# Tuning an antibody against an ATP synthase subunit domain

The target is a Parcubacteria protein containing the N-terminal domain of the ATP synthase F1 delta/epsilon subunit: MYLHIYTLAKPVFFEEAQSVRLKTAVGELTILDNHRPLIAPVEKGTITVVDKRGKESTFETEGGTLEVRAGNEVNILAG

The starting binder is an antibody Fv: VH: EVQLVESGGGLVQPGGSLRLSCAASGYTISYYETHWVRQAPGKGLEWVARVIPNEGIESYNQKFKGRFTLSVDNSKNTAYLQMNSLRAEDTAVYYCARPKMMWWGQGTLVTVSS VL: DIQMTQSPSSLSASVGDRVTITCRSSQSLLYKGFYDPLHWYQQKPGKAPKLLIYTASILQSGVPSRFSGSGSGTDFTLTISSLQPEDFATYFCSQDYSDPVTFGQGTKVEIK

This is the structural model for those sequences.
């Protein structure tokens, strides 16, 4: 999936990823390839990304918004 | 490595039909958007249509209403643009491209002339 | 439909010059307060377009850092900080905020 993570200051991730894991109001969610479209609030916590090479990266957020779009595109605005 | 290769262009008379192919390699075409974009000689870029096969999403530029149809063959990892009722103004190089149009094929020329 | 208007339609410049190209949309492209789906492409004669900048400001991998994008909403700018011989080409903006995807008319950058 194409994963874009934005902060108010700058983009922090804009590559293809295998997965992204984050906290939402209804629990922890892992987004994989071809996930159904959704928009959800992101809660304070750690965003964990696994890239196409299997490398894990983590990003801290105070909250934000998750958008899963059709066409395998995932956007996160993290505060 | 991602590659897109267009084929199926050629010379056709007005009113005729052509089917363009966009063969994709290095990814699964049905998961992603495939766009068709054309460029008339010496002119700018014009978006034709897009498809996301697994989502059942098709969207067309209204300019081509009813004349152009998208399809995908998952077993061949190939998207198609069926063009009917062709007109001289449809003469252009036709490109296929995927999301944010990051990957473009080399294009296939369609010439519509009597 | 969202119309994209580029300015200028052509320009002449010398190697080393700072070049600025603008793109204006007929309505705001700021998607849900997140980002602007506004993209910049370079096209050389006989070649397919090449993505330079996506979402207004993000430099595509492998594109030289002399290219930058800025702006939000309706007004966007592509800047080449020091023009190089290989940068003589036509530049297009596009939006994929909504269908139909639309392109600017293009800006031809020529050697002076």

Residues are numbered sequentially along each chain. The heavy chain meets target Tyr2, Glu16, Glu73 and the loops bearing Asn34 and Ala70 to Asn72. The light chain covers a strand surface that includes target Tyr6, Phe14, Glu67, Arg69, Asn75 and Leu77. All structures and binding effects here are computed, and none is measured.

## The heavy chain and the target's loops

What happens with tyrosine in place of both heavy-chain Glu55 and Pro99? Predicted affinity increases, and this design becomes the current lead. Glu55 rests only against target Ala70, while Tyr55 also reaches Pro37 and hydrogen-bonds to the His35 backbone. Tyr99 lies against target Tyr2 and Glu73, where proline makes no lasting contact. Either ring could help by covering more surface.

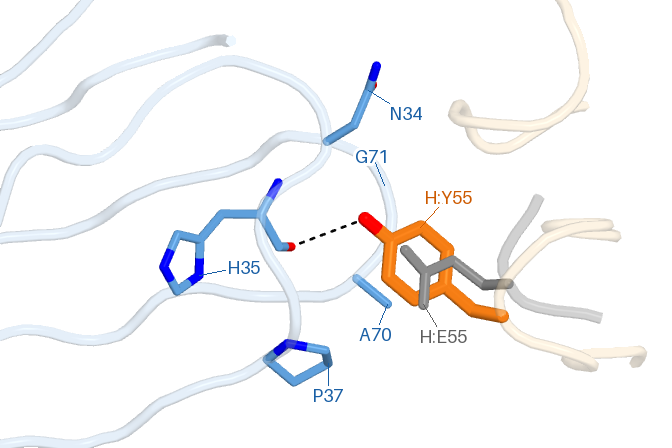
Tyrosine in place of heavy-chain Glu55 near target His35, Pro37 and Ala70, with the old side chain gray, the new one orange and target residues blue. Here and below, any dashes link polar atoms that lie close in one sampled model; the text counts only contacts that most of the models share.

What about threonine in place of heavy-chain Tyr31 and aspartate in place of heavy-chain Tyr55? Predicted affinity increases again, and both are kept. Position 31 trades contact with target Asn34 for a backbone hydrogen bond to Asn72, while heavy-chain Asn54 now bonds to Asn34. Asp55 only grazes target Ala70, so the tyrosine's wider reach appears dispensable.

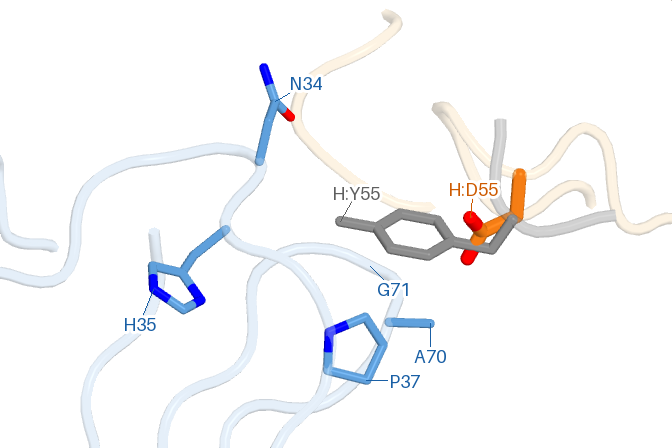
Aspartate in place of heavy-chain Tyr55, beside target His35, Pro37 and Ala70.

## The strand surface

How does a design fare with phenylalanine in place of heavy-chain Lys100 and valine in place of light-chain Phe34? Predicted affinity decreases sharply. In the current lead, Lys100 forms a salt bridge with target Glu73, despite the like charge of nearby Arg69, and Phe34 nestles among target Tyr6, Thr65, Glu67, Asn75, Ile76 and Leu77. The variant cannot be placed reliably, and either loss could be responsible.

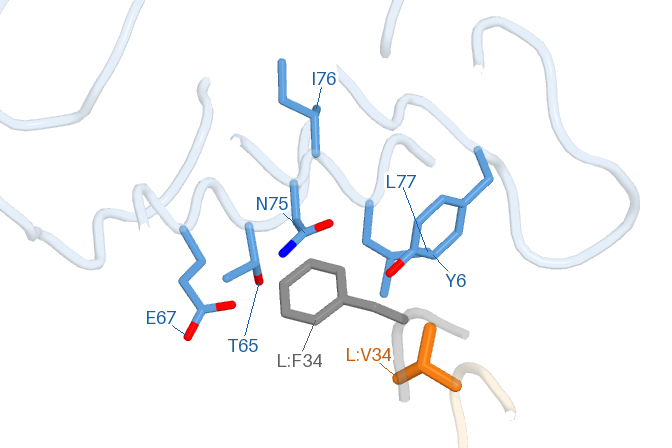
Valine in place of light-chain Phe34, overlaid on the earlier pose near target Tyr6 and Leu77.

And with leucine in place of heavy-chain Lys100 and isoleucine in place of light-chain Phe34? Again there is a large decrease in predicted affinity, with no trustworthy binding geometry. Leucine cannot form the salt bridge, and isoleucine probably covers less of the patch than a flat ring does.

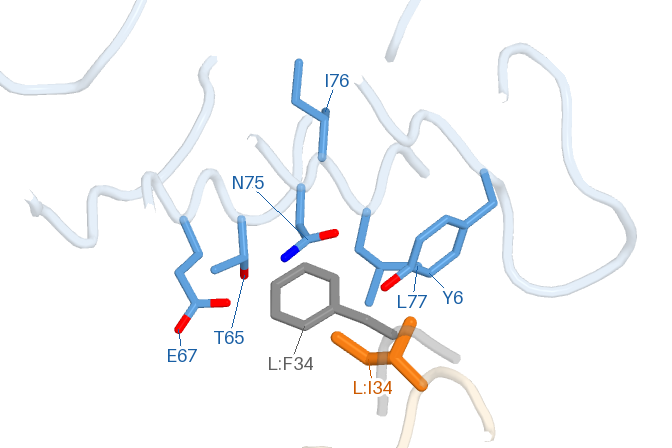
Isoleucine in place of light-chain Phe34, overlaid on the earlier pose near target Tyr6 and Leu77.

What follows from leucine in place of light-chain Gly33 and valine in place of light-chain Phe34? Predicted affinity decreases steeply. Leu33 finds no steady partner, whereas glycine brushes target Leu77, and Val34 retains only target Tyr6. With heavy-chain Lys100 unchanged this time, the result points toward a need for the Phe34 ring, although losing glycine's flexibility may also matter.

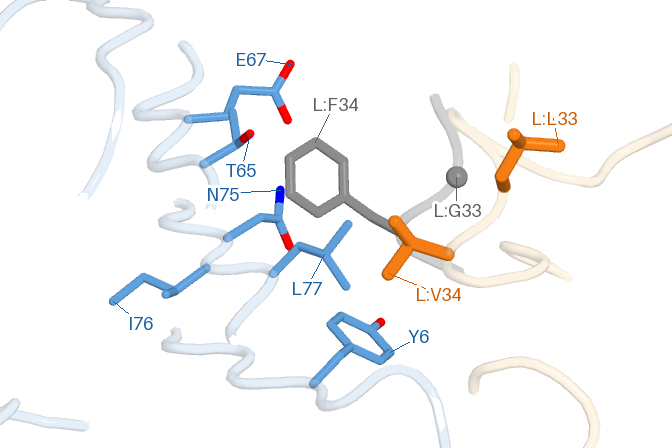
Leucine and valine in place of light-chain Gly33 and Phe34, near target Tyr6, Thr65 and Leu77.

What does isoleucine in place of heavy-chain Lys100 do alongside histidine in place of light-chain Tyr35? The design shows a large decrease in predicted affinity, and its placement is uncertain. Tyr35 lies against target His4 and Tyr6 and hydrogen-bonds to Arg69 and Glu73. The shorter histidine may not span these partners, but the lysine's salt bridge is removed too.

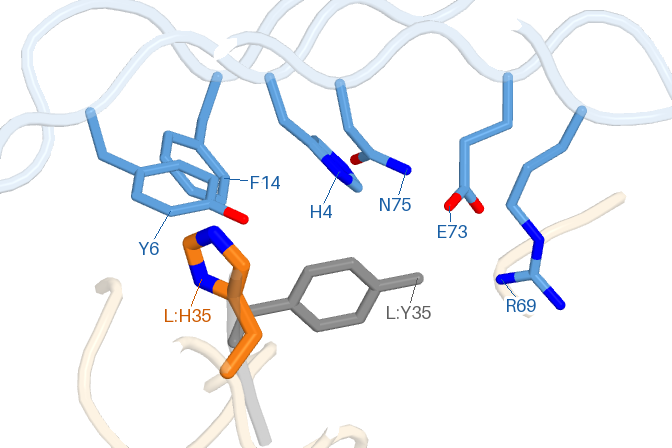
Histidine in place of light-chain Tyr35, overlaid on the earlier pose near target Tyr6, Arg69 and Glu73.

What comes of arginine in place of light-chain Lys32 and phenylalanine in place of light-chain Tyr35? Predicted affinity is essentially unchanged, and the current lead stays. Arg32 preserves the salt bridge to target Glu67 and adds contact with Leu77. Phe35 gives up tyrosine's hydrogen bonds but sits against target Tyr6 and Leu77. The hydroxyl seems expendable here, unless arginine offsets its loss.

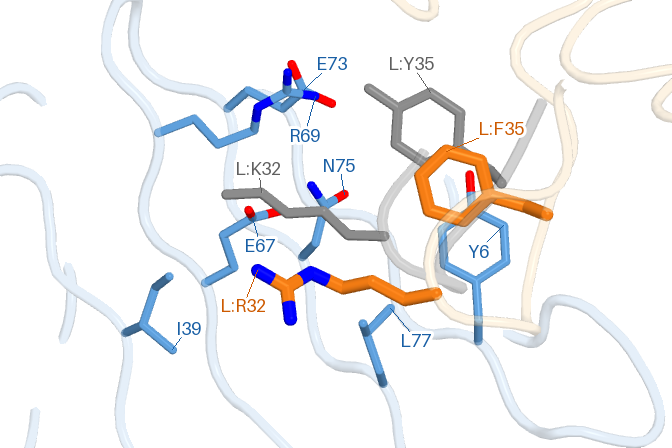
Arginine and phenylalanine in place of light-chain Lys32 and Tyr35, near target Tyr6, Glu67 and Leu77.

How about histidine in place of light-chain Tyr31 and valine in place of light-chain Ile58? Predicted affinity increases, making this the current lead. His31 keeps the hydrogen bond to target Glu67 but lets go of Arg69, and Val58 touches target Pro11 and Phe14 just as isoleucine does. Light-chain Lys32 gains contact with target Ile39, and heavy-chain Asp55 bonds to the target's Gly71 backbone. The smaller residues may let the antibody settle better.

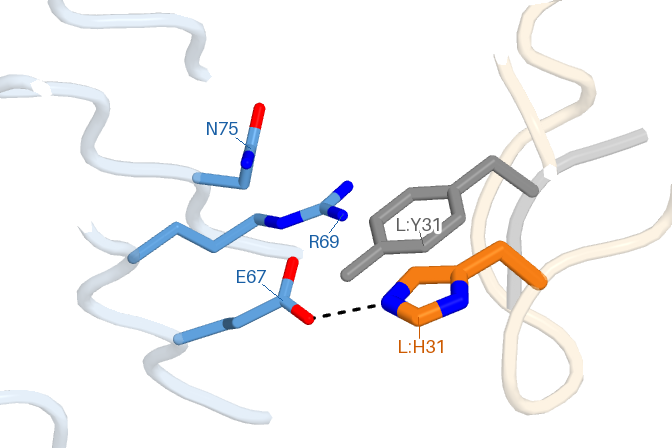
Histidine in place of light-chain Tyr31, beside target Glu67, Arg69 and Asn75.

What is the effect of glutamine in place of light-chain His31 and tyrosine in place of light-chain Val58? Predicted affinity decreases greatly. Gln31 loses the bond to target Glu67 and merely skims Arg69. Tyr58 adds target Tyr6 to its neighbors, yet light-chain Phe34 slips off target Thr65 and Ile76. The missing bond, or displacement by the bulky ring, could explain the loss.

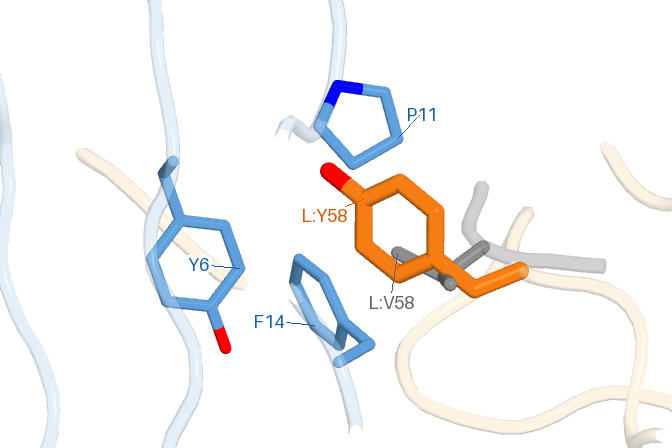
Tyrosine in place of light-chain Val58, beside target Tyr6, Pro11 and Phe14.

What if methionine is in place of heavy-chain Ile57 and isoleucine in place of light-chain Tyr35? A large decrease in predicted affinity results, with no dependable model of the complex. Ile57 hardly reaches target Ala70, whereas Tyr35 now contacts target Tyr6 and hydrogen-bonds to Glu67, Arg69 and Asn75. Losing the tyrosine is therefore the likelier cause.

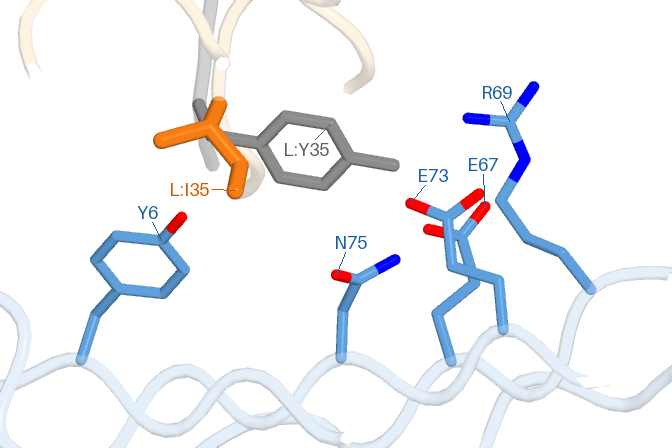
Isoleucine in place of light-chain Tyr35, near target Tyr6, Arg69 and Asn75.

How do glycine in place of light-chain Tyr35 and asparagine in place of light-chain Tyr54 perform? Predicted affinity decreases. Gly35 offers only a backbone hydrogen bond to target Tyr6. Asn54 scarcely meets target His4 and Phe14, which the framework tyrosine covers. Losing both rings plausibly weakens packing, though the contacts do not explain why this costs less than several other designs altered at position 35.

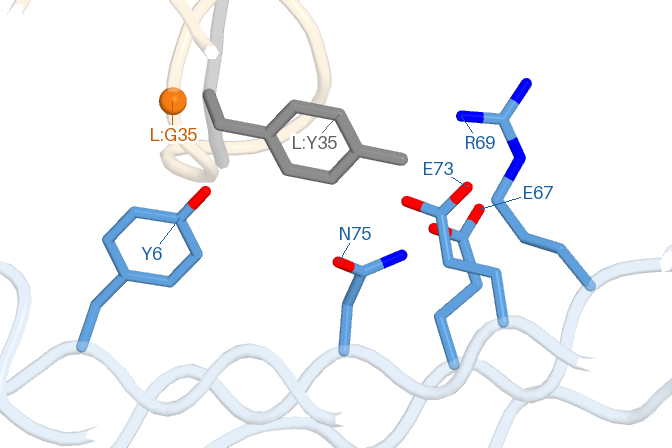
Glycine in place of light-chain Tyr35, near target Tyr6, Arg69 and Asn75.

And arginine in place of light-chain Tyr35 with glutamate in place of light-chain Tyr54? Predicted affinity decreases heavily, and the antibody's position is unresolved. Flexible, charged side chains probably substitute poorly for rings against target Tyr6 and Phe14, and Arg35 might also repel target Arg69.

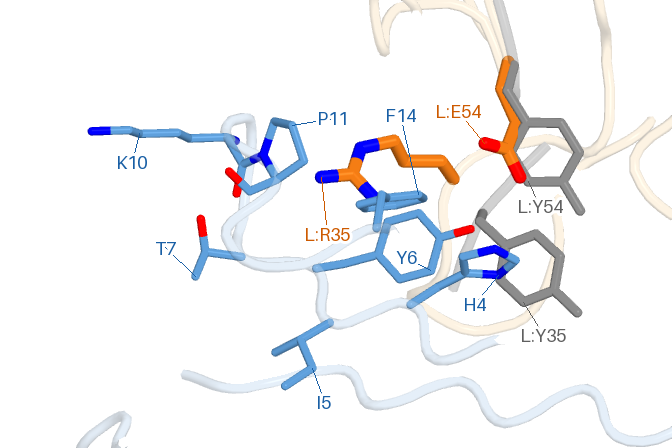
Arginine and glutamate in place of light-chain Tyr35 and Tyr54, overlaid on the earlier pose near target His4, Tyr6 and Phe14.

## Around target Asn72 and Glu67

What happens with serine in place of heavy-chain Thr31 and methionine in place of heavy-chain Arg98? Predicted affinity decreases sharply, and no reliable arrangement emerges. The old contacts explain little: Thr31 bonds to target Asn72 through backbone, which serine shares, and Arg98 only brushes target Tyr2. Arginine may support its own loop or attract nearby acidic residues.

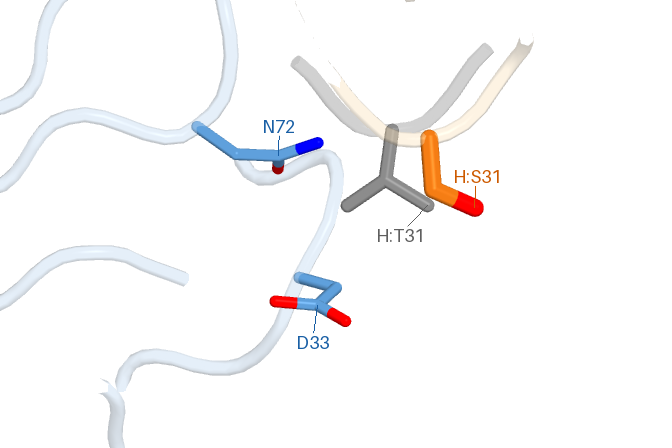
Serine in place of heavy-chain Thr31, overlaid on the earlier pose near target Asp33 and Asn72.

What about tyrosine in place of light-chain His31 and phenylalanine in place of light-chain Tyr35? Predicted affinity decreases. Tyr31 still bonds to target Glu67, while Phe35 keeps its packing against target Tyr6 and Asn75 but loses the hydrogen bonds. Since phenylalanine is tolerated in an earlier design, the cost may come from reverting position 31, or from the hydroxyl mattering more in this setting.

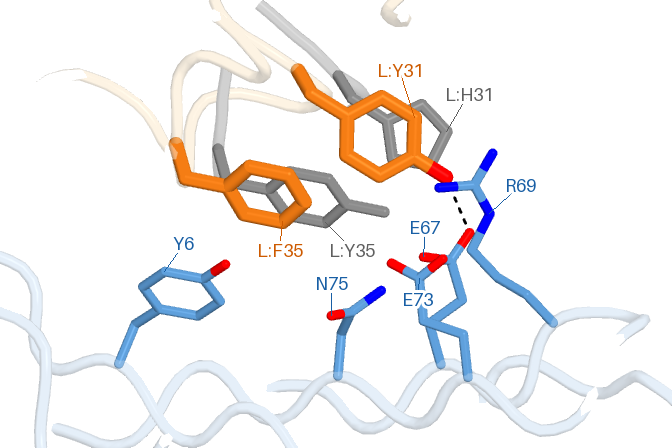
Tyrosine and phenylalanine in place of light-chain His31 and Tyr35, near target Tyr6, Glu67 and Arg69.

How does serine in place of heavy-chain Asn54 fare with asparagine in place of light-chain Asp36? Predicted affinity increases, and the design takes over as the current lead. Ser54 gives up a hydrogen bond to target Asn34 and only lightly touches Asn34, Gly71 and Asn72. Position 36 has no steady target contact before or after, so the contacts leave the gain unexplained.

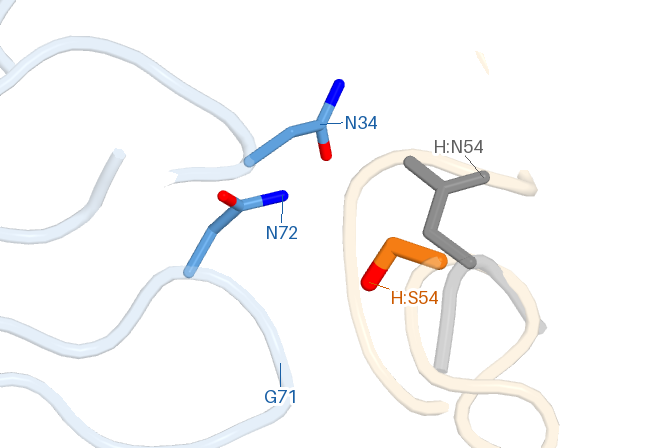
Serine in place of heavy-chain Asn54, beside target Asn34, Gly71 and Asn72.

What results from threonine in place of heavy-chain Ser54 and isoleucine in place of light-chain Tyr35? Predicted affinity decreases by a wide margin. Thr54 rests on target Asn34 and bonds to the Gly71 backbone, but heavy-chain Asp55 loses its hold on target Ala70 and Gly71. Ile35 still touches target Tyr6 and Asn75, without hydrogen bonds. Both designs containing Ile35 fare poorly, suggesting that it cannot stand in for the ring.

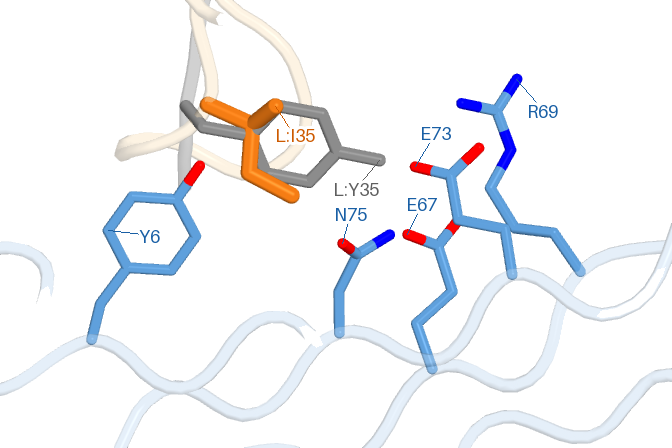
Isoleucine in place of light-chain Tyr35, near target Tyr6, Glu67, Arg69 and Asn75.

## What this target wants from a binder

The best design carries heavy-chain Thr31, Ser54, Asp55 and Tyr99 with light-chain His31, Asn36 and Val58: VH: EVQLVESGGGLVQPGGSLRLSCAASGYTISTYETHWVRQAPGKGLEWVARVIPSDGIESYNQKFKGRFTLSVDNSKNTAYLQMNSLRAEDTAVYYCARYKMMWWGQGTLVTVSS VL: DIQMTQSPSSLSASVGDRVTITCRSSQSLLHKGFYNPLHWYQQKPGKAPKLLIYTASVLQSGVPSRFSGSGSGTDFTLTISSLQPEDFATYFCSQDYSDPVTFGQGTKVEIK

Its predicted affinity is far above the starting design's, and its modelled interface is moderately confident.

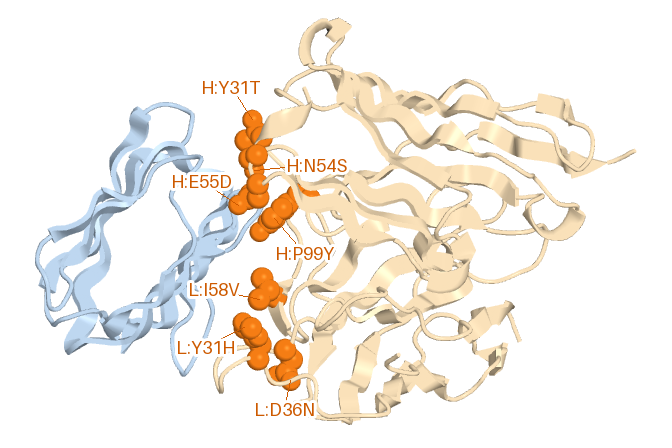
The whole final complex, with the target pale blue, the binder pale orange and side chains that differ from the start as orange spheres.

Because substitutions come in pairs, individual preferences remain inferences. On the light chain, the predictions favor aromatic rings on the strands: Phe34 against target Tyr6 and Leu77, Tyr35 bonding to target Glu67, Arg69 and Asn75, and Tyr54 over target His4 and Phe14. They also favor histidine at 31, bonding to target Glu67, and a compact hydrophobic residue at 58, by target Pro11.

On the heavy chain, they favor small polar residues at 31, 54 and 55 facing the target's loops, and Tyr32 and Tyr99 against target Tyr2. Arg98 and Lys100 supply positive charges that, in the final model, pair with target Glu16 and Glu73.

The predictions argue against making those charged residues hydrophobic, exchanging the light-chain rings for aliphatic, small or charged side chains, and combining glutamine at light-chain 31 with a bulky ring at 58.